Antibody variants against the ribonuclease P protein component

The starting design was an antibody Fv modelled against helices, strands and loops of the ribonuclease P protein component from Nitrosomonadales. All structures and binding effects here were computed, and only experiments could confirm them.

Target sequence: MQTLVMLKKTDEFSSVFSFRKRISSHFFVVHYRPSLSPSMRVGFVVAKKVAKHAVERNYMRRVLREVCRHGLTVSLTADVVIQVQKKFIKQDFSQVNQELNVILNKIQKKLNGE

Starting design: VH: QVQLQESGPGLVKPSETLSLTCTVSGFLEYNDQLHWVRQAPGKGLEWLGVITLNGITHYNTPFTSRLTISVDTSKNQFSLKLSSVTAADTAVYYCARETNGPIPHWGQGTLVTVSS VL: EIVLTQSPDFQSVTPKEKVTITCRASQSVDWSLHWYQQKPDQSPKLLIKHATTLNSGIPSRFSGSGSGTDFTLTINSLEAEDAATYYCQQNDEQPDTFGQGTKLEIK

Computed backbone of the complex, before any changes:
Amino acid sequence: MQTLVMLKKTDEFSSVFSFRKRISSHFFVVHYRPSLSPSMRVGFVVAKKVAKHAVERNYMRRVLREVCRHGLTVSLTADVVIQVQKKFIKQDFSQVNQELNVILNKIQKKLNGE
Amino acid sequence: QVQLQESGPGLVKPSETLSLTCTVSGFLEYNDQLHWVRQAPGKGLEWLGVITLNGITHYNTPFTSRLTISVDTSKNQFSLKLSSVTAADTAVYYCARETNGPIPHWGQGTLVTVSS
Amino acid sequence: EIVLTQSPDFQSVTPKEKVTITCRASQSVDWSLHWYQQKPDQSPKLLIKHATTLNSGIPSRFSGSGSGTDFTLTINSLEAEDAATYYCQQNDEQPDTFGQGTKLEIK
């Protein structure tokens, strides 16, 4: 199990958004660009308009971190911002996990295979 | 409540530069992107371009030589300049705010007529 | 450039009927396809985002389906106020593009 490398600065997020490449699903809009570093870096966006209470947002961030750490074993040289567009709860975990894995595999294909 | 309002001259002479400003009320989030879309009378929607809040632009191919979009985040404004206009540039011009791909917020539009 | 082709261009419809409008993309856009309604002299209004998600405040008689290249907007039990022109839009690949529009009129 590898430690996630996180995007941290506002300009790092803005760099990804400005590339204007994204893949969307029921729960997510995932923005990406070719990496500026040798490893994948990931950021999470969970806005108050998606979930009013901080405990809900923190739960979702924890799930995203867990899915990225265990279910997304990618040697992807990309900066990726995972934006939650719809609140998810524990009962949604299987769908959340599936959606993210499908999206990240598509990103890998798009960046590696053109 | 987010609102967008276009402003600028409604009449522009051929060969001159069409110049519009969009004022956005409300808070701009750093993942918002600001679009210009136009619609010629009786025709469909035509995407012109987009600017990110850090100033990166993407233009529709036919307009790359004539179109400039800029943003001033301190004033919550972004602008459009379209040079060397002809009658074909007569249209209603909309500014719009994208959130994560779809465009939920549109200005009311302003008609610009290109006529001598 | 991704071309979006809507069908039909025009349809005259009876209230209470089910209406379907299609949008076909020249290459896959995955779920990055959105639907808008535009009434005369008004700005476009977002109906469906990301192919299938109803936008907040939009009546439940509207729905979207599809992914990849083939998309459908459905209006169940049409209302008179639904007379408008409908556009699909993709933002998977730049330039962003719109379909040519589908005009619905009420008989």

Numbering is sequential along each chain, and antibody residues are marked heavy or light. Target R20 formed salt bridges with heavy E98 and light D96, and hydrogen bonds with heavy Q33 and light Q94. Heavy Y30 lay against target T10, F13 and F17, while CDR-H2 gathered around target S18. Each variant was compared with its parent, the best design up to that point.

1. Heavy N31F gave predicted binding comparable to the parent's. This CDR-H1 position rested against target F17 as either asparagine or phenylalanine. Two aromatic rings can pack well together, but the larger side chain brought no evident advantage, and the parent was kept.

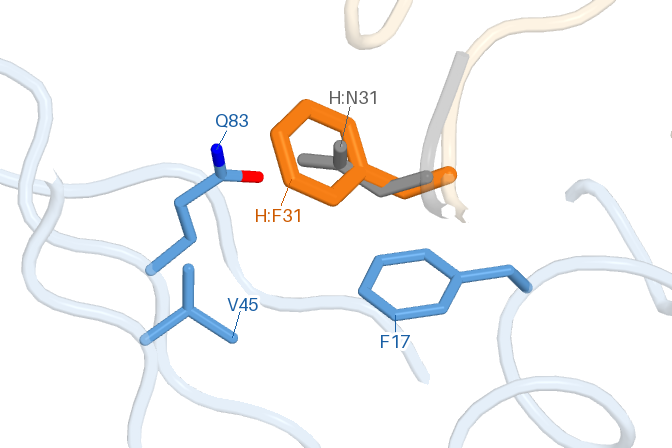
Heavy N31F is shown with the old side chain in gray, the new one in orange, and target F17, V45 and Q83 in blue. In every panel, a dashed line is a polar contact in that particular model; the text goes by what most predictions agree on, which may be fewer bonds.

2. For heavy N31V, the predicted outcome was essentially no change in affinity. Valine, small and branched, met target F17 as asparagine had. Hydrophobicity alone seemed to add little here, and heavy N31 stayed.

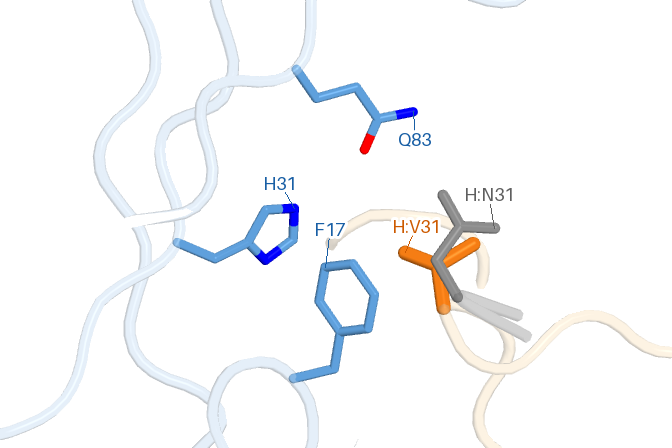
Heavy N31V is shown with target F17, H31 and Q83.

3. The model suggested that heavy N54F left affinity far lower than before. The CDR-H2 asparagine had hydrogen-bonded to target S18, whereas the variant could not be placed reliably. Phenylalanine cannot form that bond, and its bulk may also have fitted poorly against the helix.

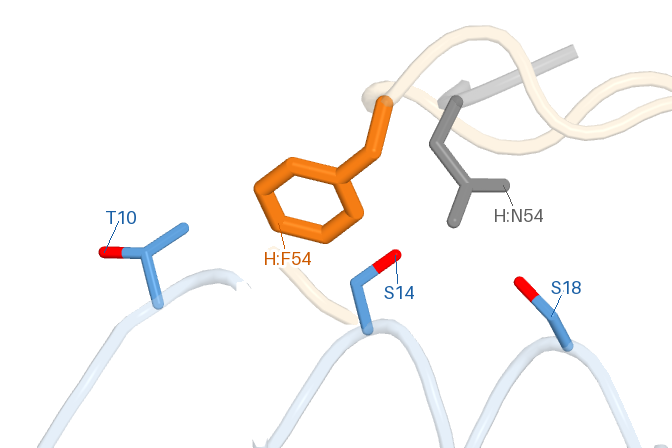
Heavy N54F is shown with target T10, S14 and S18.

4. Heavy N31D moved predicted binding downward. Asparagine had touched target F17, but no dependable arrangement emerged with aspartate. Since phenylalanine and valine were both tolerated, the likely difficulty was the cost of stripping water from a charged group beside a hydrophobic ring.

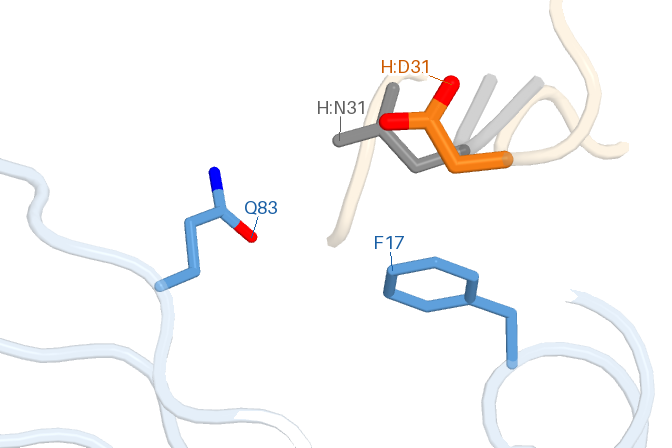
Heavy N31D is shown with target F17 and Q83.

5. Heavy Y30M improved predicted binding relative to the parent and was carried forward. Methionine covered the same target residues as tyrosine: T10, F13 and F17. Its flexible, nonpolar side chain may have settled more easily on this largely hydrophobic patch, although the contacts did not explain the gain.

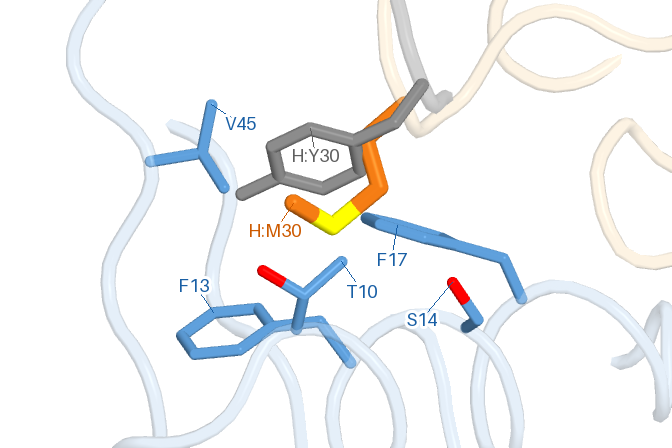
Heavy Y30M is shown with target T10, F13, S14, F17 and V45.

6. For heavy H58D with light D30N, the prediction was a large loss of affinity. In the parent, heavy H58 hydrogen-bonded to the backbone of target S18 and leaned on target R20, while light D30 formed a salt bridge with target K110. The variant had no convincing pose. Losing the ring, the light-chain charge or both could have been responsible.

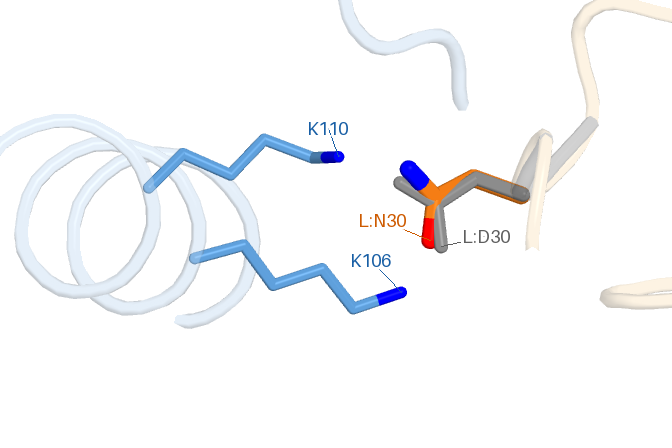
Light D30N is shown with target K106 and K110, with the variant laid onto the parent's pose.

7. The model suggested that heavy T52Y with heavy T99Q left affinity much lower. Heavy T52 had sat against target S18, and heavy T99 had only grazed target K49. The new complex was too uncertain to interpret. Tyrosine might have crowded the helix, but neither substitution was tested alone.

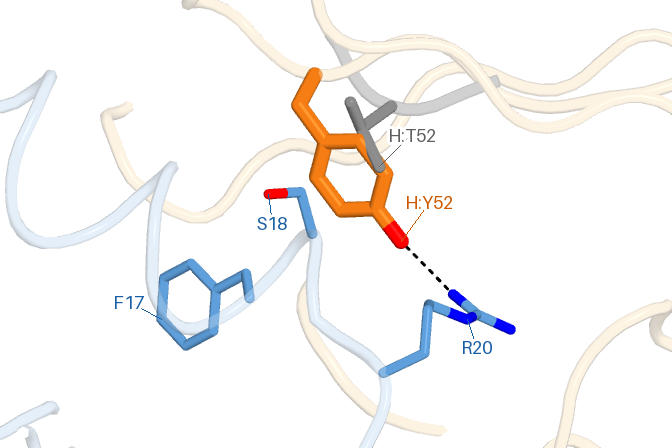
Heavy T52Y is shown with target F17, S18 and R20.

8. Light W31M moved predicted binding upward, and the variant became the parent. Tryptophan had brushed target S24 and K106, and methionine only skimmed S24. Nearby, light D30 switched its salt bridge from target K110 to K106, and light E93 gained one with target K21. Removing a bulky, little-used ring perhaps let these acidic residues pair more favorably.

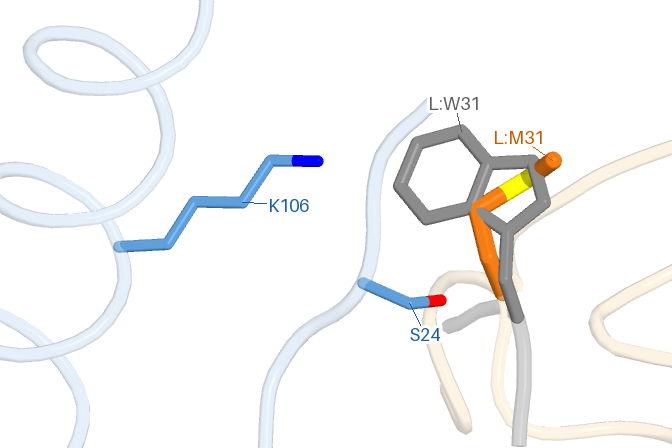
Light W31M is shown with target S24 and K106.

9. Heavy H58S sharply reduced predicted binding relative to the parent. Histidine had linked the backbone of target S18 with target R20, and with serine the model found no trustworthy placement. Serine can hydrogen-bond but was probably too short to do both jobs. Loss of this histidine might therefore have been enough to explain variant 6.

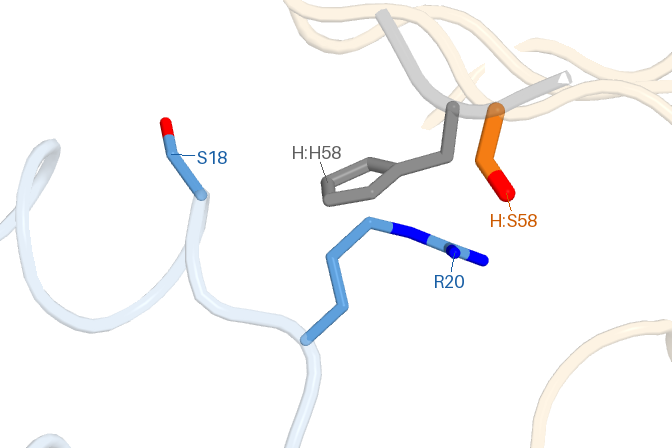
Heavy H58S is shown with target S18 and R20.

10. For heavy G101T, the predicted outcome was a loss of affinity. This CDR-H3 glycine had lightly touched target R22, whereas threonine made no lasting contact. Neighboring heavy N100 also lost its hydrogen bond and packing with target H31. Glycine permits backbone shapes that a branched residue resists, so the loop may have shifted.

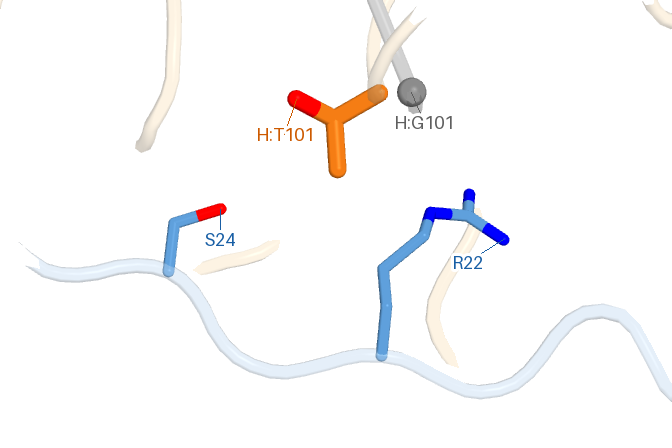
Heavy G101T is shown with target R22 and S24.

11. The model suggested that light D92I with light D96N left affinity far below the parent's. Light D92 had made a backbone hydrogen bond to target K21 and a salt bridge with target K110, while light D96 had paired with target R20. No reliable pose remained. Removing two negative charges probably suited this basic surface poorly, though their effects were not separated.

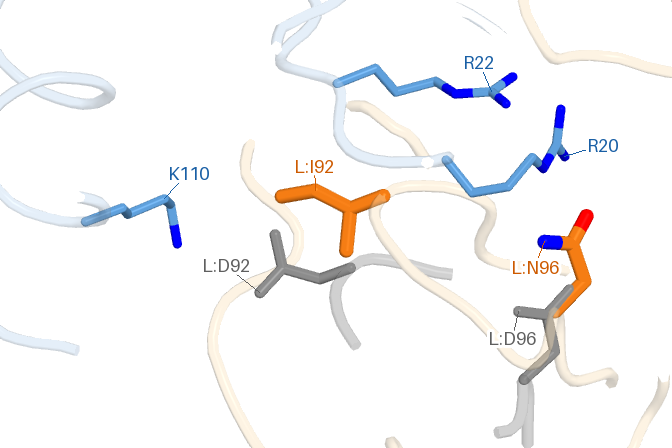
Light D92I and light D96N are shown with target R20, R22 and K110.

12. Heavy G101D sent predicted binding downward. Although glycine had lain just within reach of target R22, aspartate found no stable partner. Heavy E98 lost its salt bridge with that arginine, and heavy N100 again lost hold of target H31. Similar outcomes for neutral threonine and charged aspartate suggested that the loop needed glycine's small size or flexibility.

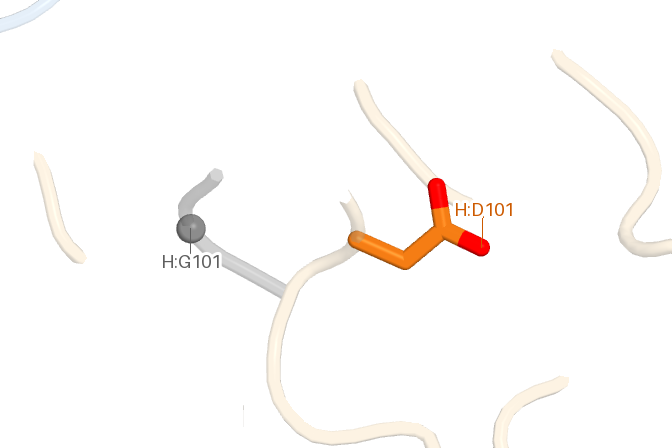
Heavy G101D is shown with the parent laid onto the variant's pose and no target residue close enough to be drawn.

13. Light D92A improved predicted binding and was retained. Aspartate's salt bridge with target K110 and backbone bond to target K21 gave way to a hydrogen bond between the backbones of alanine and target R22. Light M31 and S32 gained backbone hydrogen bonds to target S24, and light M31 also met target S25. Meanwhile, heavy M30 lost its packing with target F17, heavy N54 its packing with target S14, and heavy N31 its hydrogen bond to target Q83. A closer fit along the target strand apparently outweighed these losses.

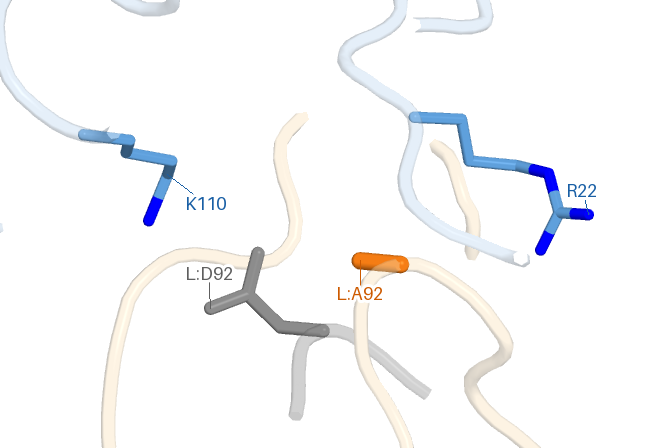
Light D92A is shown with target R22 and K110.

14. For heavy M30Y with heavy T52A, the prediction was a gain of affinity, and both were carried forward. Methionine had by then touched only target T10, whereas the restored tyrosine reached T10, F13 and F17. Alanine kept threonine's contact with target S18. Broader packing or a smaller residue against the helix could have helped. Neither could be credited alone, especially as methionine had been preferred in variant 5.

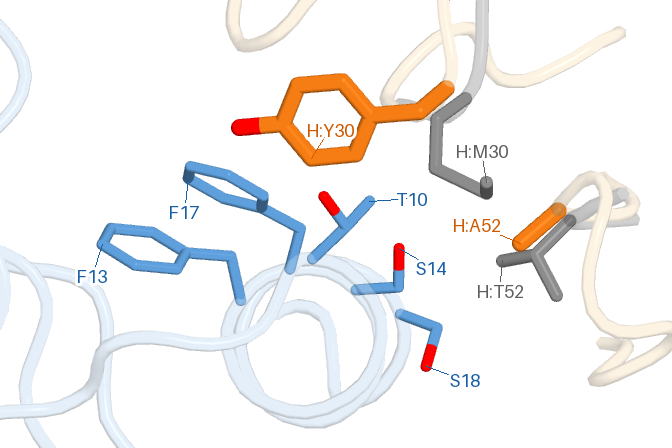
Heavy M30Y and heavy T52A are shown with target T10, F13, S14, F17 and S18.

15. The model suggested that heavy H35Q with light H50S left affinity about where it was, so the parent stayed. Heavy position 35 remained marginal to target R20. Light S50 kept histidine's hydrogen bond to target Q85 without its packing, and light D30, M31 and S32 lost contacts with target S24. The contacts did not reveal why these losses cost so little.

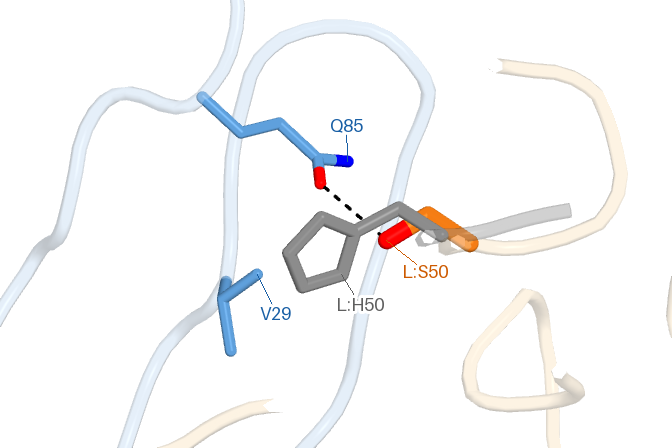
Light H50S is shown with target V29 and Q85.

16. Light E93R with light D96N drove predicted binding steeply downward. The parent's salt bridges had joined light E93 to target K110 and light D96 to target R20, while the variant's position was unresolved. Arginine could have repelled the lysine, and asparagine lacked the charge to pair with target R20. Light D96N also appeared in variant 11, which made it a suspect, but it was never tested alone.

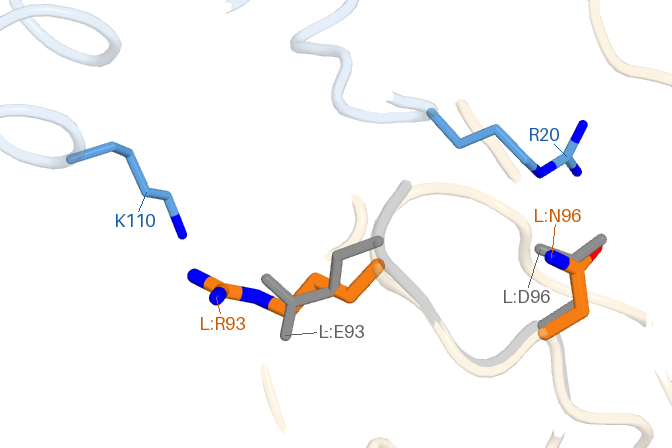
Light E93R and light D96N are shown with target R20 and K110, with the variant laid onto the parent's pose.

The best design overall was variant 14, with a confidently modelled interface and far better predicted binding than the start. It carried heavy T52A, light W31M and light D92A, heavy position 30 having returned to tyrosine.

Final design: VH: QVQLQESGPGLVKPSETLSLTCTVSGFLEYNDQLHWVRQAPGKGLEWLGVIALNGITHYNTPFTSRLTISVDTSKNQFSLKLSSVTAADTAVYYCARETNGPIPHWGQGTLVTVSS VL: EIVLTQSPDFQSVTPKEKVTITCRASQSVDMSLHWYQQKPDQSPKLLIKHATTLNSGIPSRFSGSGSGTDFTLTINSLEAEDAATYYCQQNAEQPDTFGQGTKLEIK

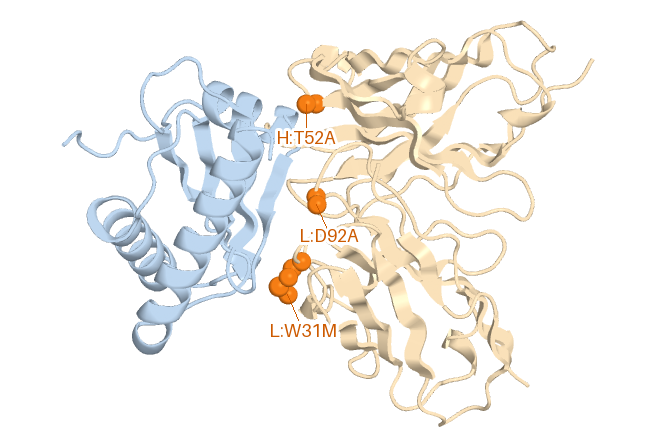
The whole final complex is shown with the target in pale blue, the antibody in pale orange, and side chains that differ from the start as orange spheres.

The predictions favored a binder that surrounded target R20 with acidic heavy E98 and light D96, polar heavy Q33 and the ring of heavy H58. Along the target helix, they favored a large hydrophobic or aromatic residue at heavy 30, an uncharged one at heavy 31, a small one at heavy 52 and a hydrogen-bonding asparagine at heavy 54. Methionine at light 31 and alanine at light 92 suited backbone bonding to target S24 and R22, while acidic light D30 and E93 met target K106 and K110.

The predictions argued against aspartate at heavy 31, phenylalanine at heavy 54, shortening heavy H58 or replacing heavy G101. On the weaker evidence of paired substitutions, they also disfavored bulk at heavy 52 and removing the negative charge of light D96 opposite target R20.